User: A phenylalanine sits among leucines on a helical face of my target, a DUF3368 domain-containing protein from Thermodesulfobacteriota. How does my minibinder meet it?

Target: MPRMVIINTSPIQYLHQLGLINILNSLYGKVHLPEEVSEEIEQGKLEGINLPDINSLEFINILPKQESAFNRLVRDLDKGETAVILNSLVNPGSLVVIDDFLARKVSMELNLNLTGTAGILIAAKLKGLIDSVGPYLDRLNQLGFYLAPVHRLHILRKAEE

Starting binder: MKKKKKKLTEKEKEEAIKEFEEIVKEFLEEYFEILAGRSPEQIKKLIRAFFKLFKRNVKDRFGFD

A model of the two together, with the target as the first chain:
């Protein structure tokens, strides 16, 4: 069981837009967002993106901002992704939830426990919180979340579909 | 036609080495108490991963392409 679940903006956005934000509570109990991620969510709301009111979700904890020399190693990542990865580095046994390809690659190079929006859908299906993953993958595509065909097949196989 | 290989200049190597050493030192100092609980092997693995990330950063900034 992960010690802390630390989530980036993209999984929050898509789970919210799928109507599934509360499965985070069912799967993990408390989950954590760096303040940098909460700021990205607030900015997105100001720009008209359908995003949740983080302060109304009691299962979400905000992690304070940290300045670290680590940030100089990953200048090609955005602030939210950098903060998620840094918080995982300093909290052993944590699970990072990231969708971006480069941020996931960095996480793997750092040997972090890693998942993404699709991985959460798989876990929810296998735990019986949703009936199947396939329809949600179709809705993700409609929302602009791109899945390469090989990744779609892998996700369905992992979900036993 | 002359074949061209990507190489750091000697000055670029010196700057890169110093920068990496500073980053590692500062990071270890920032999180010493947390990191003190890790094995030597875990710390070595972390530093190797940092160096891989650093190499990508150097390529981007010094224009090896």
């Amino acid at each position: 069981m992960p010690r802390m679940v630390i989530i980036n903006t993209s999984p929050i956005q898509y789970l919210h837009q799928l109507g599934l934000i509360n499965i985070l509570n069912s799967l993990y109990g408390k989950v954590h967002l760096p303040e940098e991620v909460s700021e990205e969510i607030e900015q997105g709301k100001l720009e008209g993106i359908n995003l949740p009111d983080i302060n109304s979700l009691e299962f979400i904890n905000i992690l304070p901002k940290q300045e670290s020399a680590f940030n100089r190693l990953v200048r090609d990542l955005d602030k939210g992704e950098t903060a998620v990865i840094l918080n995982s580095l300093v909290n052993p046994g944590s699970l990072v939830v990231i969708d971006d390809f480069l941020a996931r690659k960095v996480s793997m190079e750092l040997n972090l426990n890693l998942t993404g929006t699709a991985g959460i859908l798989i876990a929810a299906k296998l735990k019986g919180l949703i009936d199947s993953v396939g329809p949600y993958l179709d809705r993700l595509n409609q929302l602009g979340f791109y899945l390469a065909p090989v990744h779609r097949l892998h996700i369905l196989r992992k979900a036993e579909e | 036609m002359k074949k061209k290989k990507k190489k750091l200049t000697e000055k670029e190597k010196e700057e890169a080495i110093k920068e990496f050493e500073e980053i590692v030192k500062e990071f270890l100092e920032e999180y010493f108490e947390i990191l003190a609980g890790r094995s030597p092997e875990q710390i070595k693995k972390l530093i190797r991963a940092f160096f891989k990330l650093f190499k990508r950063n150097v390529k981007d900034r010094f224009g090896f392409d």

Expert: That residue is Phe70, which forms a hydrophobic patch with target Leu73, Leu89 and Leu110. The binder covers it with Ile23 and Phe27 from helix 1 and Phe50, Leu53 and Phe54 from helix 2. Target Arg72, Asp76 and Glu109 provide a charged rim. Throughout, residues numbered 66 or higher are the target's, and lower numbers are the binder's. All structures and outcomes here are computed rather than measured, with each change judged by how a model rates the predicted interface.

User: What happens with E26R, Y31F and R38F?

Expert: They bring a large predicted loss. In the starting design, Glu26 forms a salt bridge with target Arg72, Tyr31 hydrogen-bonds to Gln66, and the loop residue Arg38 bonds to the Leu89 backbone. The variant cannot be placed reliably, but it removes the groups behind these bonds, and Arg26 may repel Arg72.

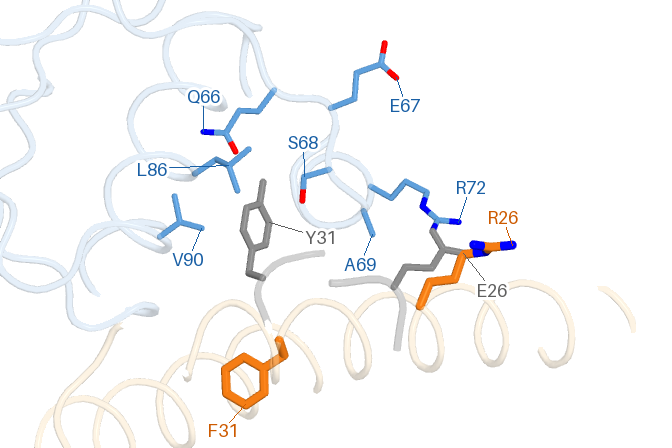
Y31F and E26R laid onto the earlier pose near target Gln66 and Arg72, with old side chains gray, new ones orange and target residues blue. Here and below, any dashes link polar atoms that lie close in one sampled model; some don't hold up in repeat predictions, and the text doesn't count them.

User: How about E26F, F50W and R56T?

Expert: Predicted binding is greatly reduced. Phe50 reaches across the target's hydrophobic patch, whereas the bulkier Trp50 keeps only Leu73. Phe26 rests against Ala69 and Phe70 in place of the Arg72 salt bridge, and Thr56 gives up the bridges to Asp76 and Glu109. New nonpolar contacts apparently fail to compensate.

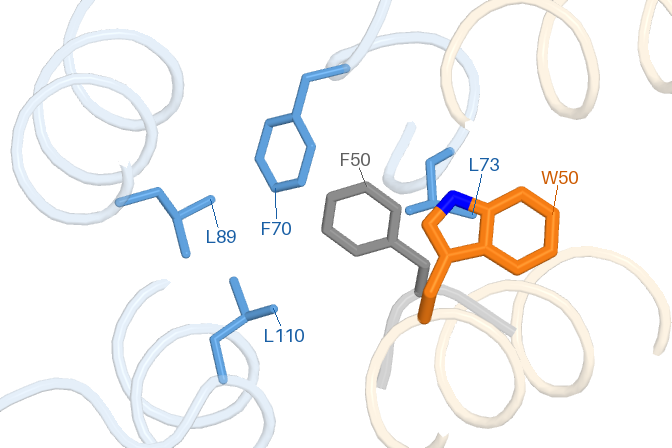
F50W beside target Phe70, Leu73, Leu89 and Leu110.

User: And E26M, Y31M and L53M?

Expert: The calculation strongly disfavors them. Met26 trades the salt bridge for contact with target Ala69, Met31 holds none of the tyrosine's contacts, and Met53 shifts from Val106 and Glu109 toward Phe70 and Leu73. Binder Glu22 picks up Arg72, but Phe27 loses Phe70, suggesting that helix 1 is less well seated.

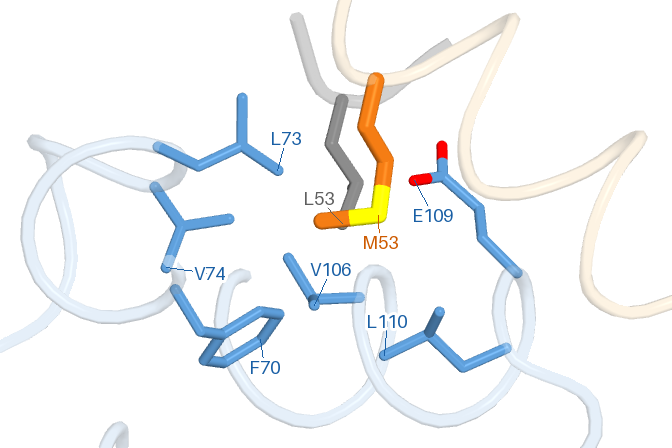
L53M among target Phe70, Leu73, Val106, Glu109 and Leu110.

User: What do E30R, I34W and F50Y do?

Expert: This variant is predicted to bind far worse. In the incumbent, meaning the best design so far, Glu30 hydrogen-bonds to target Ser68 and the Ala69 backbone, while Ile34 touches Val90. Each replacement is larger, so crowding is plausible, though no dependable pose confirms it.

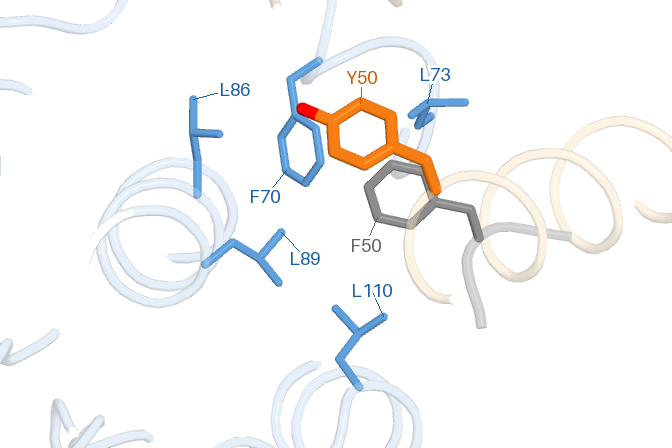
F50Y with target Phe70, Leu73, Leu86, Leu89 and Leu110.

User: What about E26F, F54V and R56M?

Expert: It is far inferior by the score, and its placement is uncertain. Neither Phe26 nor Met56 can form the salt bridges that link the two helices to the target's rim. Val54 may also be too short to reach Leu73 as Phe54 does.

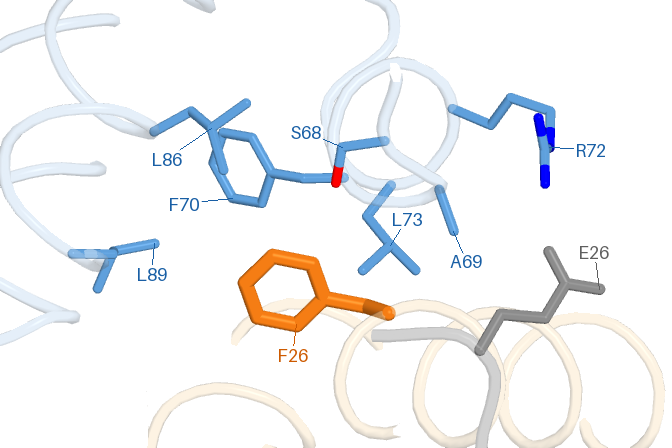
E26F near target Ala69, Phe70 and Arg72.

User: How do E26Q, F27T and L46A fare?

Expert: Predicted binding falls sharply. Gln26 lacks the charge that pairs with target Arg72, Thr27 lacks the ring that meets Phe70, and Ala46 shortens a helix 2 residue that grazes Leu89 and Leu110. Lost charge pairing and hydrophobic cover are likely causes, but the new geometry is unresolved.

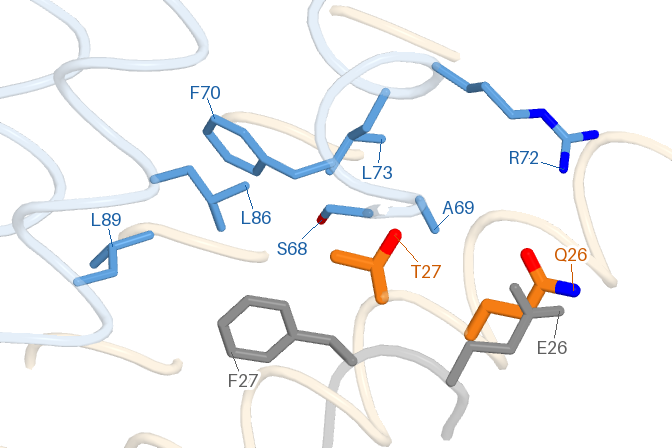
F27T and E26Q beside target Phe70 and Arg72.

User: And E22R, I23L and F27Y?

Expert: These give another large predicted loss, with no trustworthy pose. Binder Ile23 fits against target Ala69, Arg72 and Leu73, where leucine's different branching might sit poorly. Tyr27 may push a hydroxyl into the nonpolar patch. Glu22 has no stable partner, though arginine there could repel Arg72.

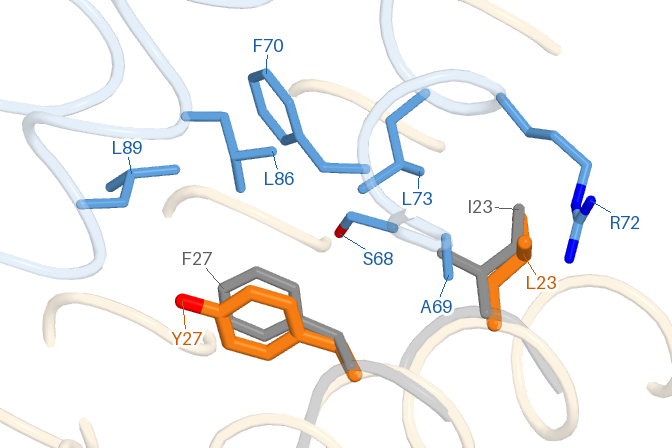
F27Y and I23L near target Ala69, Phe70, Arg72 and Leu73.

User: What follows from I23M, Y31F and R56D?

Expert: Predicted binding is reduced. Met23 keeps target Arg72 and Leu73 but loses Ala69. Phe31 loses both the Gln66 hydrogen bond and the packing against Ser68, Leu86 and Val90, so the tyrosine hydroxyl may help position the ring. Asp56 finds no partner, as expected for an acid near Asp76 and Glu109.

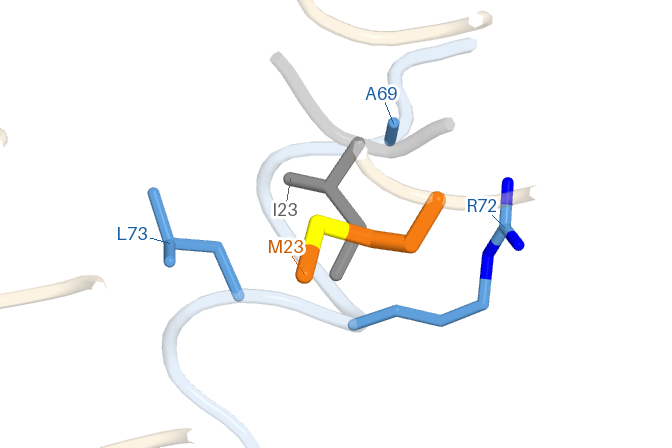
I23M by target Ala69, Arg72 and Leu73, with the old binder laid onto the new pose.

User: What about I23A, E26L and F50A?

Expert: The variant is heavily disfavored by the calculation. The alanines remove much of the surface that covers target Leu73 and its neighbors, and Leu26 cannot form a salt bridge with Arg72. The model finds no convincing arrangement, perhaps because too little interface remains.

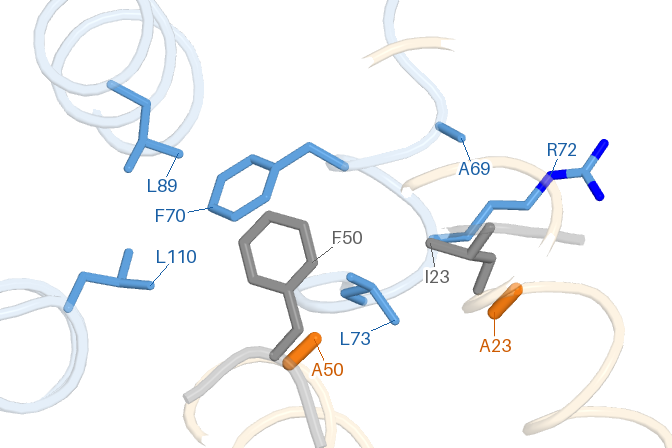
I23A and F50A with target Ala69, Phe70, Leu73 and Leu110.

User: How do E30D, A49L and D60F compare?

Expert: They are inferior by the score. Asp30, one carbon shorter than glutamate, loses the hydrogen bonds to target Ser68 and Ala69 and only brushes Glu67, suggesting that reach matters. Leu49 touches Leu110 just as alanine does, Phe60 makes no lasting contact, and binder Asn57 loses its bond to the Arg72 backbone.

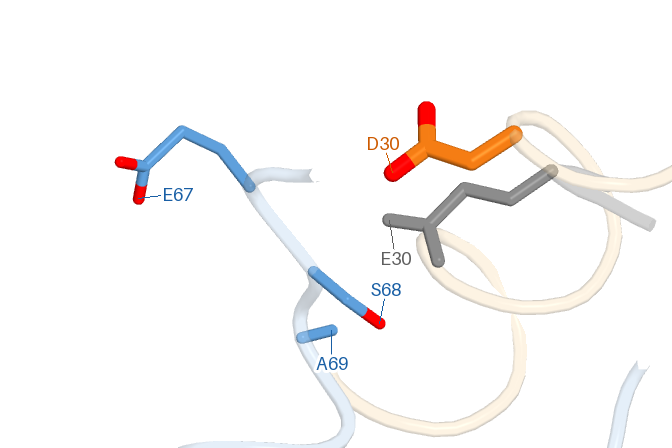
E30D beside target Glu67, Ser68 and Ala69.

User: And I23V, Y31V and N57S?

Expert: This combination is predicted to bind worse. All three side chains shrink: Val23 loses target Ala69, Val31 drops the tyrosine's contacts, and Ser57 merely skims Leu73 instead of bonding to the Arg72 backbone. Binder Phe27 gains Leu73, but Phe50 loses both Phe70 and Leu73, so the disturbance seems to reach the center.

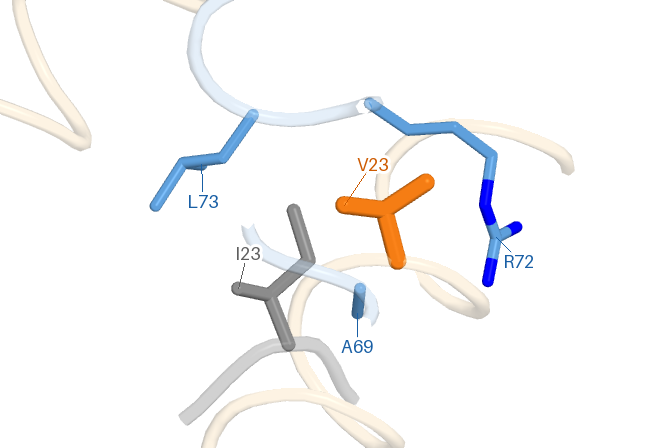
I23V against target Ala69, Arg72 and Leu73.

User: What do I23M, I34M and F50M give?

Expert: The predicted loss is large. Methionine keeps these positions nonpolar but replaces branched or aromatic shapes with flexible chains. Shape may therefore matter against target Phe70, Leu73 and Val90, although the pose is too uncertain to show how.

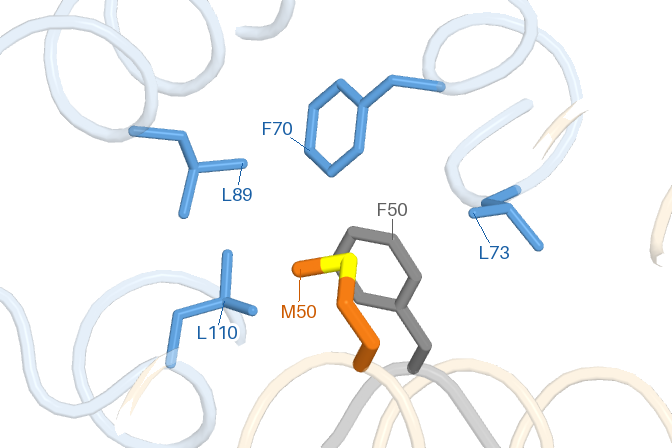
F50M among target Phe70, Leu73, Leu89 and Leu110.

User: How about E12D, A49S and N57Q?

Expert: They bring a predicted gain, and this variant becomes the incumbent. Where Ala49 touches target Leu110, Ser49 hydrogen-bonds to the side chain and backbone of Glu109. The longer Gln57 exchanges the Arg72 backbone bond for bonds to Asp76 and the backbones of Leu73 and Arg75, while lying against Leu73 and Val74. Binder Lys52 takes over the Glu109 salt bridge from Arg56, and position 12 stays off the interface. The richer polar network on helix 2 probably explains the gain, though no substitution is tested alone.

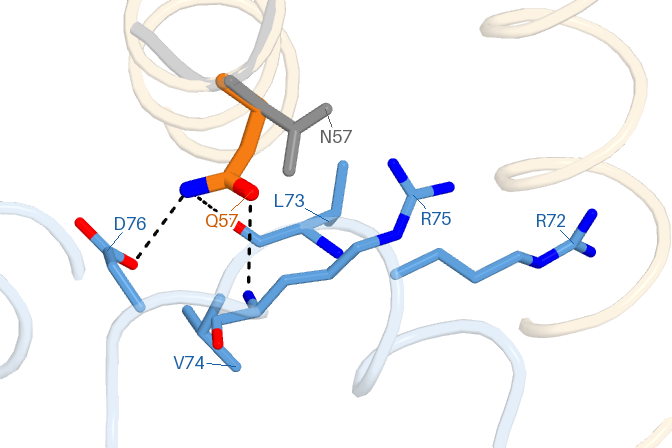
N57Q alongside target Arg72, Leu73, Val74, Arg75 and Asp76.

User: What happens on adding F32K, I34V and D60K?

Expert: Predicted binding is improved, and all three carry forward into the new incumbent. Asp60 has no steady partner, whereas Lys60 lies against target Asp76 and forms a salt bridge with it. Val34 preserves the Val90 contact, position 32 stays clear of the target, and Tyr31 picks up packing against Ser68. The new charge pair is the likeliest contributor, but its effect is not isolated.

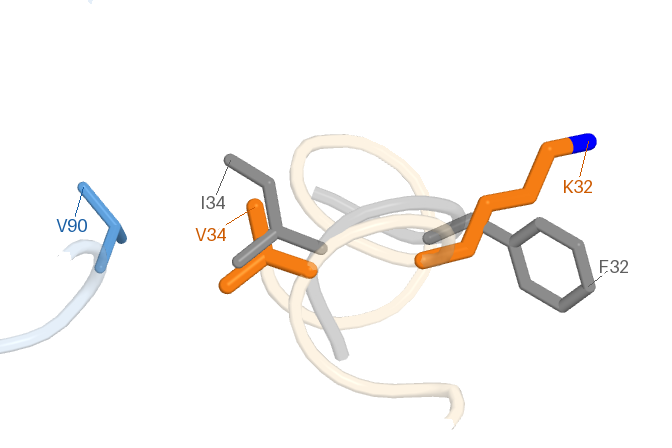
I34V and F32K with target Val90.

User: And E26D, L46F and F50K?

Expert: The result is far inferior to the incumbent by the score, with no reliable pose. Lys50 would bring a charge into the target's hydrophobic patch, which is usually costly. Asp26 may fall short of Arg72, and Phe46 could crowd Leu89 and Leu110.

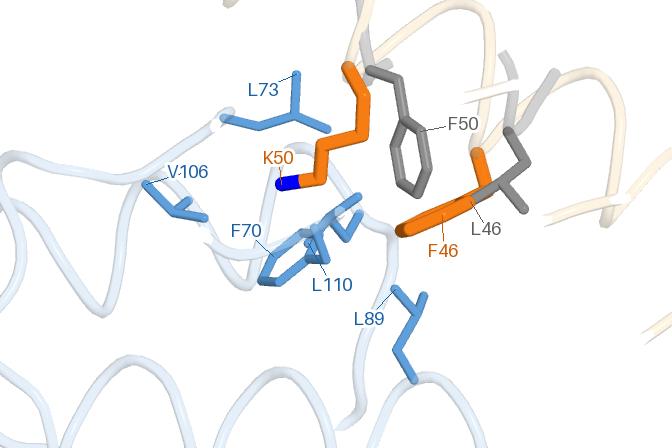
F50K and L46F laid onto the earlier pose near target Phe70, Leu73, Leu89 and Leu110.

User: What about I23L, F50Y and R56N?

Expert: This variant is predicted to bind much worse. Leu23 retains only target Arg72, and Tyr50 only Leu73, perhaps because its hydroxyl suits the patch poorly. Asn56 loses the Asp76 salt bridge. The side-chain bonds from Ser49 to Glu109 and from Gln57 to Asp76 also disappear, as does Phe27's contact with Leu89.

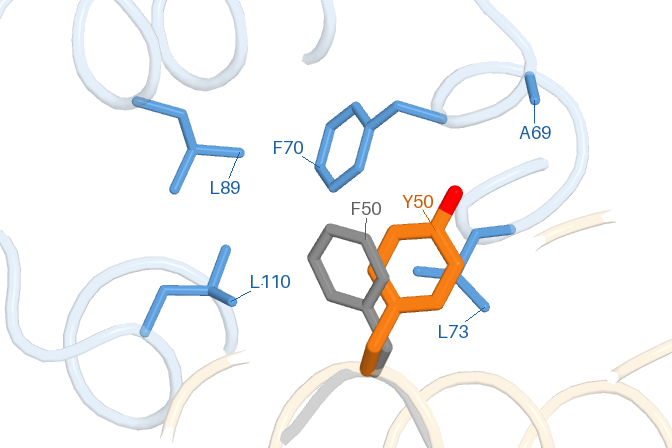
F50Y near target Ala69, Phe70, Leu73, Leu89 and Leu110.

User: Which design comes out best overall?

Expert: The one carrying E12D, F32K, I34V, A49S, N57Q and D60K. It is predicted to bind far better than the start, and its interface is modelled with confidence.

Final binder: MKKKKKKLTEKDKEEAIKEFEEIVKEFLEEYKEVLAGRSPEQIKKLIRSFFKLFKRQVKKRFGFD

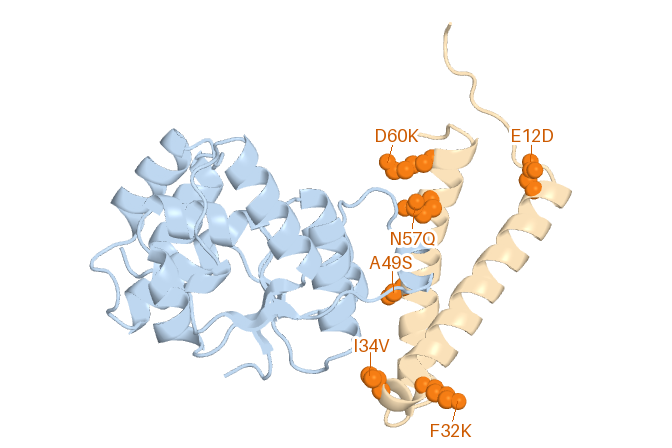
The final complex, with the target pale blue, the binder pale orange and side chains that differ from the start as orange spheres.

User: So what does this target want from a binder?

Expert: The predictions favor a closely fitted hydrophobic center. Binder Phe50 spans target Phe70, Leu73, Leu89 and Leu110, supported by aromatic Phe27 and Phe54 and aliphatic Ile23 and Leu53. On helix 1, they favor glutamate at 26 for Arg72, glutamate at 30 for Ser68 and Ala69, tyrosine at 31 for Gln66, and a branched nonpolar residue at 34 for Val90.

The predicted gains accompany changes along the rim, where helix 2 faces the target's acids. There the calculation favors hydrogen bonds from Ser49 and Gln57, with Lys52 opposite Glu109 and both Arg56 and Lys60 opposite Asp76.

It disfavors every variant that replaces Phe50 or Glu26, always by a wide margin, and also those that reshape Ile23, Phe27 or Tyr31 or remove the positive charge at 56. Because the substitutions come in groups, these preferences are inferences, but together they favor preserving the nonpolar center and adding complementary polar contacts around it.